# Shaping a nanobody against an actinomycete carrier protein

The target is a carrier domain-containing protein from Actinomycetes.

Target sequence: MPDTEFTIKTVLATVLGSGITPEQIRSDADLVEEYGLDSLQTISFLLGIEDAFDLELDYETLELDHLRSVNQFTAYITSINAYAAG

Starting nanobody, numbered sequentially along the chain: QVQLVESGGGLVQPGGSLRLSCAASGFVMVQTRSTWVRQAPGKGPEWIATIPGKELKMYADSTKGRFTISRDNAKNTLYLQMTSLKPEDTALYYCARISMKFFSRSQEYYRGPGTQVTVSS

Folding the sequences together gives this model.
Amino acid sequence: MPDTEFTIKTVLATVLGSGITPEQIRSDADLVEEYGLDSLQTISFLLGIEDAFDLELDYETLELDHLRSVNQFTAYITSINAYAAG
Amino acid sequence: QVQLVESGGGLVQPGGSLRLSCAASGFVMVQTRSTWVRQAPGKGPEWIATIPGKELKMYADSTKGRFTISRDNAKNTLYLQMTSLKPEDTALYYCARISMKFFSRSQEYYRGPGTQVTVSS
């Protein structure tokens, strides 16, 4: 079973490209500041998350705090997504 | 095959309005998320809006209250209504379908050739 954190890293690696792997992404790295996601890449990341977890995110309530690290985004997804339960 | 064709661009004075269209073929637009993107010379791509109604508040400031995305399902066509246009809105505008496939670890990105919007006095 894929774990939530690895799945998030896989989506992020796909968006970033350039040969980066999920294993190279640090769990404490800021998703926006360290990887420099522009607005299109951020949208692509969130769409990829929705595909990977089969969920709909509430983009109006999503805040920069949720993107402060893979750890924090993982906690956010876990809190709203029954993926790990189902 | 997937095709997206934009139209409606042109030269307009500051404060003016334009309505852009994006005709889709090869897929049913209502079953996907569709996006308007713009790119000015020398700049990276800038997300504008996604339908169904996805708005990231932290990126909405440049177009807030001025641009409205809509879709006509019968015509399989996406629209961008632009008002209060500024010189800074000068860019190539294109619609896009972005598909992220987790299991194949791939990104599919379909866009049209774009329609030029030029805002100058």
């Amino acid at each position: 079973m894929p774990d939530t954190e690895f799945t998030i890293k896989t989506v992020l690696a796909t968006v970033l490209g350039s040969g980066i792997t999920p294993e190279q992404i640090r769990s404490d790295a800021d998703l926006v500041e360290e990887y420099g996601l522009d607005s299109l890449q951020t949208i692509s990341f969130l769409l990829g998350i929705e595909d990977a977890f089969d969920l709909e995110l509430d983009y109006e309530t999503l805040e920069l705090d949720h993107l402060r690290s893979v750890n924090q985004f993982t906690a956010y997804i876990t809190s709203i997504n029954a993926y790990a339960a189902g | 095959q997937v095709q997206l064709v934009e139209s409606g661009g042109g030269l307009v004075q500051p404060g003016g309005s334009l309505r852009l269209s994006c005709a889709a073929s090869g897929f049913v637009m209502v079953q996907t998320r569709s996006t308007w993107v713009r790119q000015a010379p020398g700049k990276g791509p800038e997300w504008i809006a996604t339908i169904p109604g996805k708005e990231l508040k932290m990126y909405a400031d440049s177009t807030k209250g001025r641009f409205t995305i809509s879709r006509d399902n019968a015509k399989n066509t996406l629209y961008l209504q632009m008002t209060s246009l500024k010189p800074e809105d000068t860019a190539l505008y294109y619609c896009a379908r972005i598909s992220m496939k987790f299991f194949s670890r791939s990104q599919e990105y379909y866009r049209g050739p774009g329609t030029q919007v030029t805002v100058s006095s």

All structures and outcomes here are computed rather than measured, with each effect judged by comparing predicted interfaces.

## The CDR2 side and neighbouring loops

What do the binder mutations L56I and S106R do together? The starting design, our first parent sequence, has no reliable placement on the target, so its contacts are unknown. Predicted affinity decreases. The mutant cannot be placed reliably either, leaving the loss unexplained.

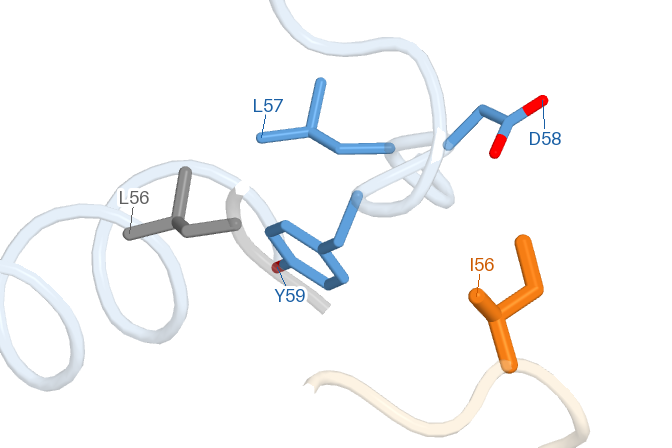
L56I is overlaid near target L57, D58 and Y59, with the old side chain gray, the new one orange and target residues blue. Dashes in these pictures mark polar contacts in a single prediction; the discussion ignores those that don't recur across predictions.

How does M58L, at a CDR2 position with no known contacts, fare? The mutant is a poorer predicted binder. Its position remains too uncertain to suggest why.

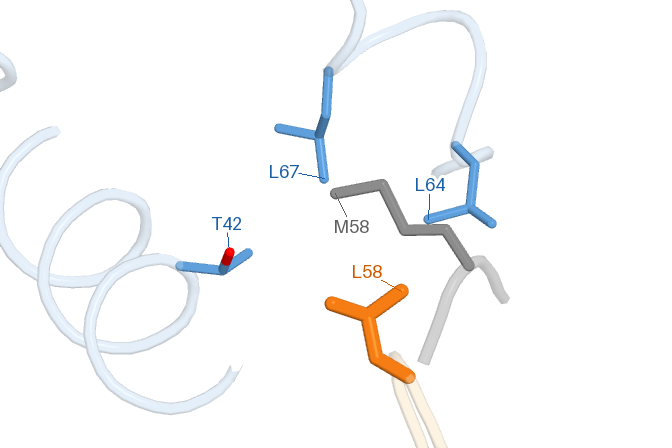
M58L is overlaid near target T42, L64 and L67.

What about L56W with Y59L, again replacing residues whose partners are unknown? Predicted affinity is about unchanged, and the parent sequence stays. No dependable binding arrangement emerges.

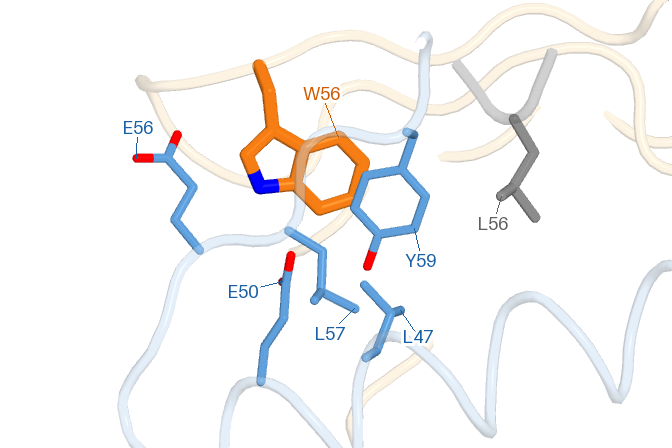
L56W is overlaid near target L47, E50 and E56.

What follows from R33K in CDR1 with L56R in CDR2? Neither old residue has assignable contacts. The mutant is more likely to bind, by the model, and becomes the parent sequence. It now has a defined position: binder K33 rests against target L47 and forms salt bridges with target E50 and D51. Binder R56 pairs with target E50 and E56 and hydrogen-bonds to the target's L57 backbone. Matching this acidic patch with positive charges probably helps, though neither mutation can be credited alone.

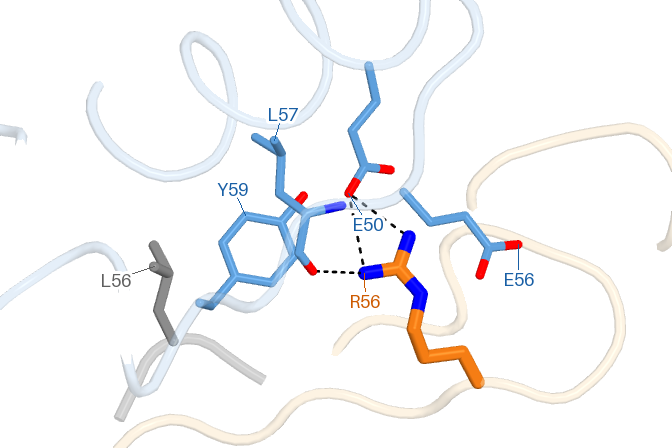
L56R is overlaid near target E50, E56 and L57.

## CDR3 and the acidic patch

What does S106P do in CDR3, where the serine only grazes target T14? Predicted affinity decreases. The proline makes no lasting contact, while binder F102 and R105 lose their packing against target T7 and T10, respectively. Proline's restricted backbone may reshape the loop.

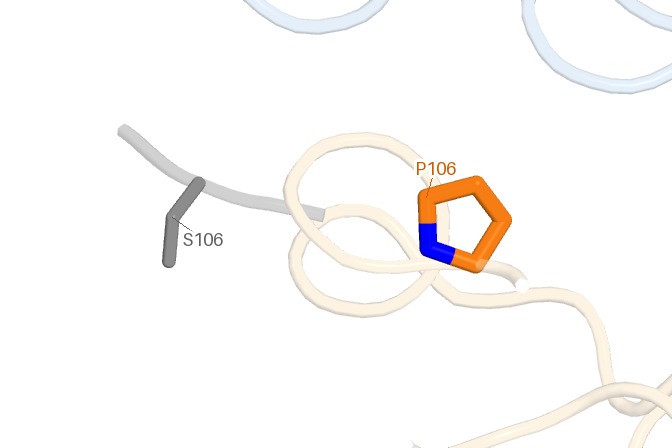
S106P is overlaid with no target residue close enough to draw.

How does the binder respond to K33I with R105V? Its K33 meets target L47, E50 and D51, and its R105 lies against target T10 and P22. The mutant is a far poorer predicted binder and has no reliable placement. Isoleucine cannot form the lysine's salt bridges, a plausible cause, although R105V may contribute.

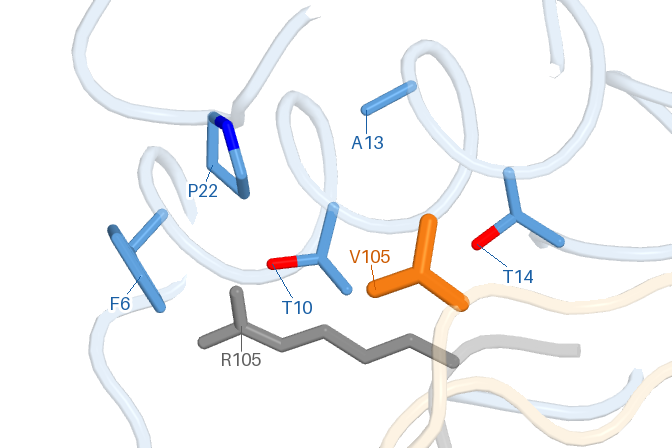
R105V is shown with target T10, T14 and P22.

What happens with T35L and R56Y? Binder T35 brushes target L47, while binder R56 engages target E50, E56 and the L57 backbone. Predicted affinity decreases sharply, and the binder's position becomes uncertain. Losing the arginine's charge could explain this, as could extra bulk at position 35.

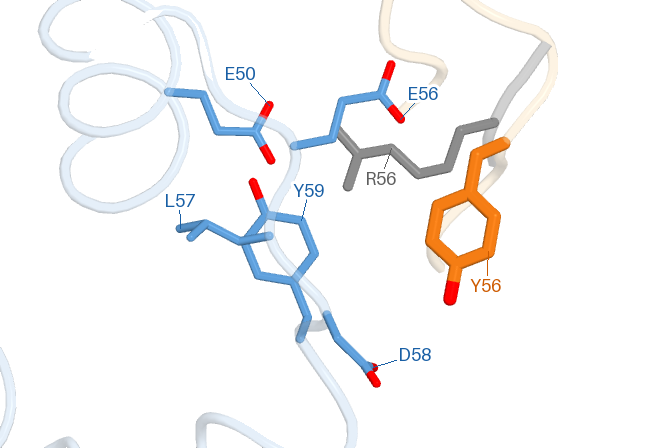
R56Y is laid onto the parent's pose near target E50, E56 and L57.

What does K33W alone do, replacing the lysine that touches target L47 and pairs with E50 and D51? By the model, this mutant is less likely to bind, and its contacts cannot be assigned. Tryptophan offers a broad surface but no charge, suggesting that bulk cannot substitute for the salt bridges.

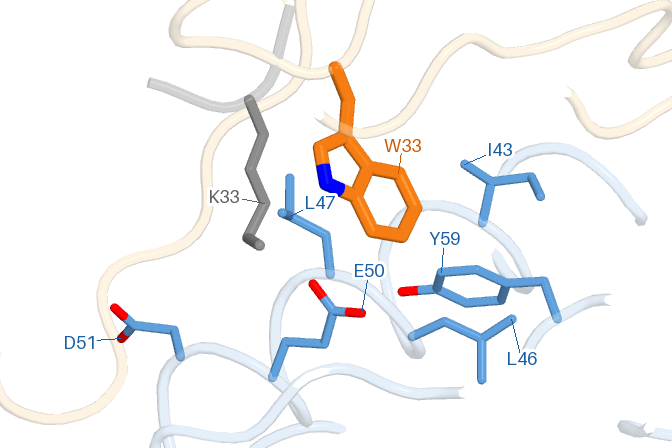
K33W is shown with target L47, E50 and D51.

## CDR3 on the helical face

What comes of introducing two tyrosines, M100Y and Q107Y? Binder M100 sits against target V11, T14 and G48, whereas binder Q107 only skims target T14, V15 and S44. Predicted affinity increases, and both mutations join the parent sequence. Y100 keeps the methionine's partners, reaches target A52 and makes a backbone hydrogen bond to target D51. Y107 covers target T14, V15, S44 and G48 and hydrogen-bonds to the S44 backbone. Binder K33 also gains packing against target E50. The rings probably suit the surface formed by these small helical residues.

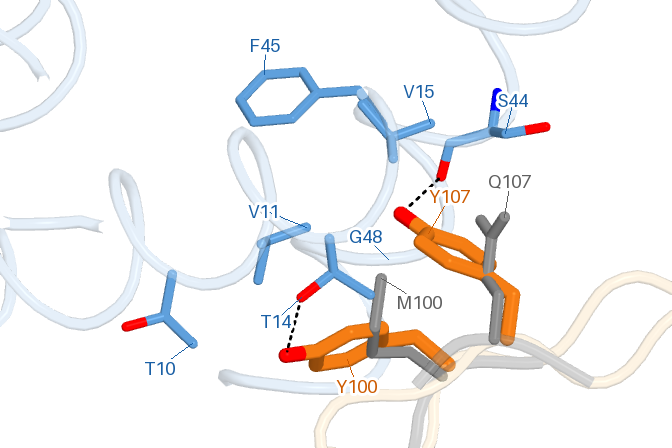
M100Y and Q107Y are shown with target V11, T14, V15, S44 and G48.

How does K33Y with Y107A compare? Binder K33 contacts target L47, E50 and D51, and binder Y107 spans target T14, V15, S44 and G48. The model finds the mutant much less likely to bind and cannot place it confidently. Losing a charge and a packing ring probably weakens two parts of the interface at once.

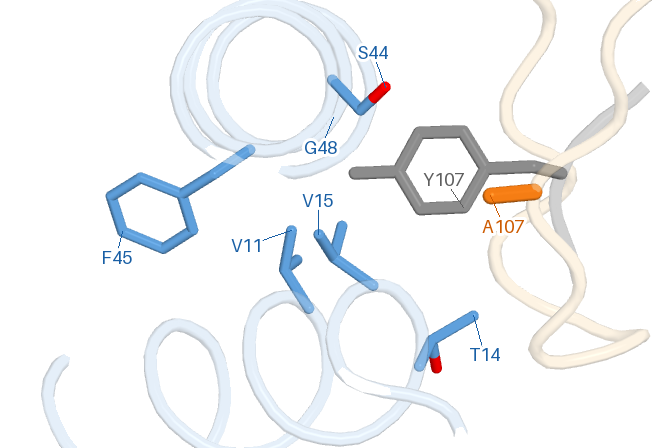
Y107A is shown with target T14, V15, S44 and G48.

What is the effect of F102P, where the phenylalanine lightly touches target T7 and A52? The mutant is a better predicted binder and becomes the parent sequence. P102 only brushes target D51 and A52, so contacts do not explain the gain. Proline might favor a useful loop shape here.

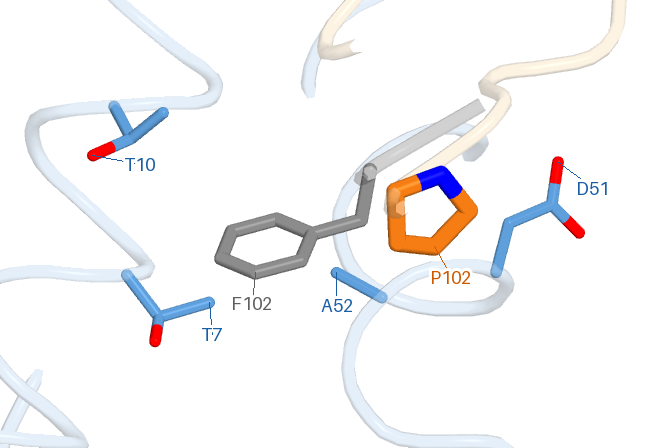
F102P is shown with target T7, D51 and A52.

What if S106P accompanies Y107S? Binder S106 grazes target T14, and binder Y107 lies across target T14, V15, S44 and G48. There is a large decrease in predicted affinity. P106 still grazes T14, but S107 has no stable partner. Binder Y100 loses its contacts with target D51 and A52, and binder R105 leaves target T10. The missing ring and the constrained backbone may both unsettle the loop.

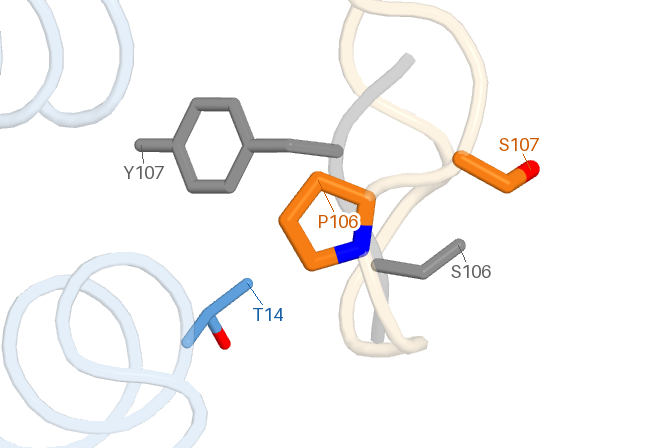
Y107S and S106P are overlaid near target T14.

How do K33Y and Y100F fare together? Binder K33 meets target L47, E50 and D51, while binder Y100 contacts target V11, T14, G48, D51 and A52. The result is a much poorer predicted binder. Y33 retains L47 but lacks the salt bridges, and F100 now lies against target V15, S44 and G48. Binder T50 and I98 lose target L47 and S44, respectively, binder M58 gains L47, and binder Y107 trades its hydrogen bond to the S44 backbone for another to that residue. The lost charge, the lost hydroxyl or both may drive this rearrangement.

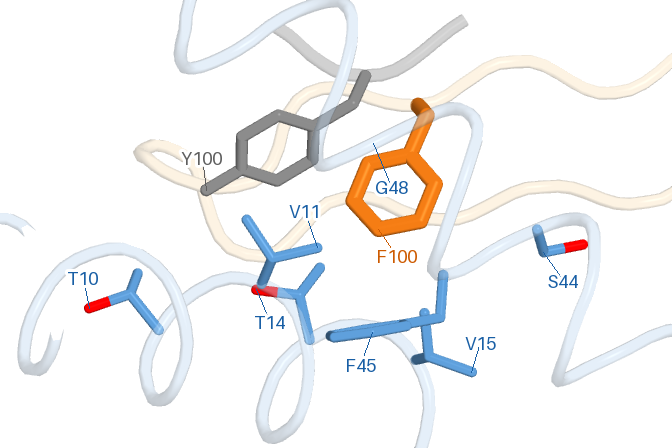
Y100F is shown with target V11, V15, S44 and G48.

## Around the CDR2 and CDR3 contacts

What does K57H with Y107Q change? Binder K57 has no consistent target partner, whereas binder Y107 covers target T14, V15, S44 and G48. Predicted affinity decreases. H57 likewise finds no partner, and Q107 only skims T14, V15 and S44, without the hydrogen bond. Loss of the tyrosine is therefore the likelier cause, though it is not isolated.

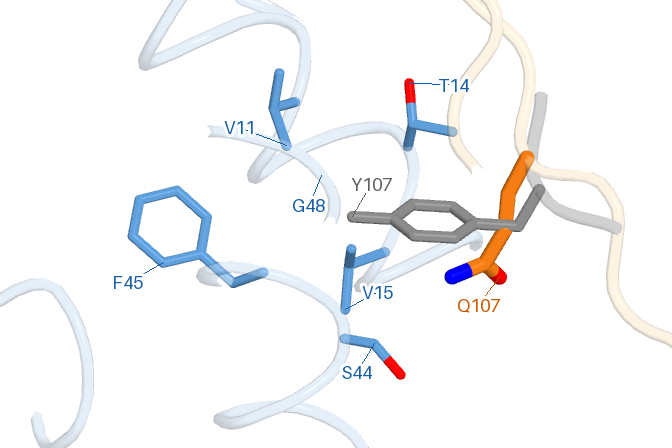
Y107Q is shown with target T14, V15, S44 and G48.

What happens when T50V and S99I replace two small polar side chains? Binder T50 rests on target L47, and binder S99 just reaches target D51. The mutant is far less likely to bind, by the model. V50 keeps the L47 contact, while I99 has no lasting partner. These modest contact changes do not account for so large a loss.

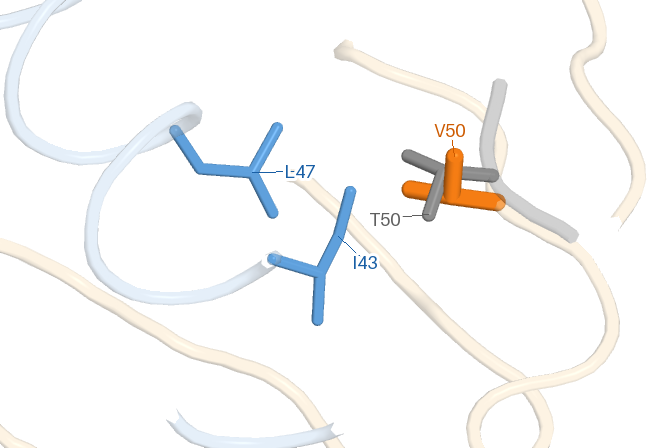
T50V is shown with target I43 and L47.

How does R105P affect a binder position that leans on target T10? Predicted affinity stays about level, and the parent sequence is retained. P105 still meets T10, and binder P102 settles against target A52. This contact apparently does not require a positive charge.

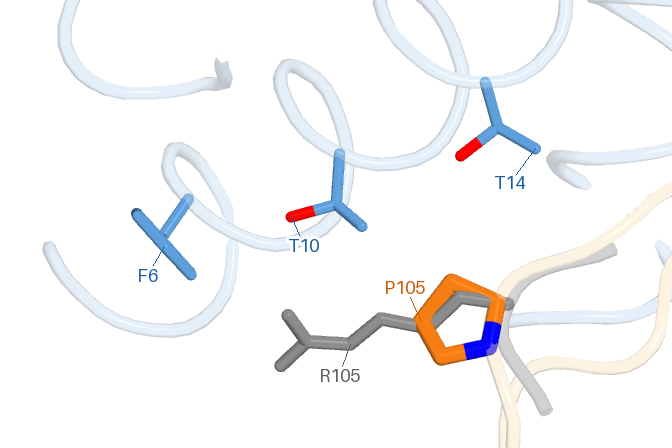
R105P is shown with target F6, T10 and T14.

## The whole interface

The best design carries R33K, L56R, M100Y, F102P and Q107Y. It is a far better predicted binder than the start, with a moderately confident modelled interface.

Final sequence: QVQLVESGGGLVQPGGSLRLSCAASGFVMVQTKSTWVRQAPGKGPEWIATIPGKERKMYADSTKGRFTISRDNAKNTLYLQMTSLKPEDTALYYCARISYKPFSRSYEYYRGPGTQVTVSS

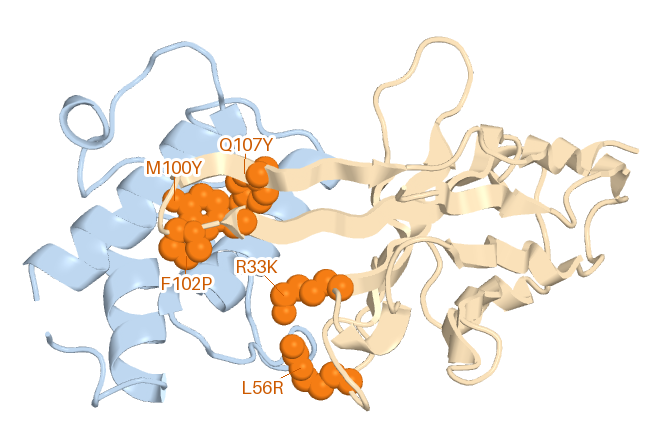
The final complex shows the target in pale blue and the binder in pale orange, with side chains that differ from the start as orange spheres.

The predictions favor positive charge facing target E50, D51 and E56, supplied by binder K33 and R56. They also favor tyrosines at binder positions 100 and 107, spread over the helical face around target V11, T14, V15, S44 and G48. Unchanged residues add support: binder T50 and I98 meet target L47, binder Y109 hydrogen-bonds to target S44, and binder M58 touches target Y59. The binder's framework residues P45 and W47 cover target D38, S39, L40 and I43.

Proline is favored at binder position 102, tolerated at 105 and disfavored at 106. The predictions also argue against uncharged residues at 33 or 56, replacing either new tyrosine, and combining T50V with S99I, although most of this evidence comes from paired mutations.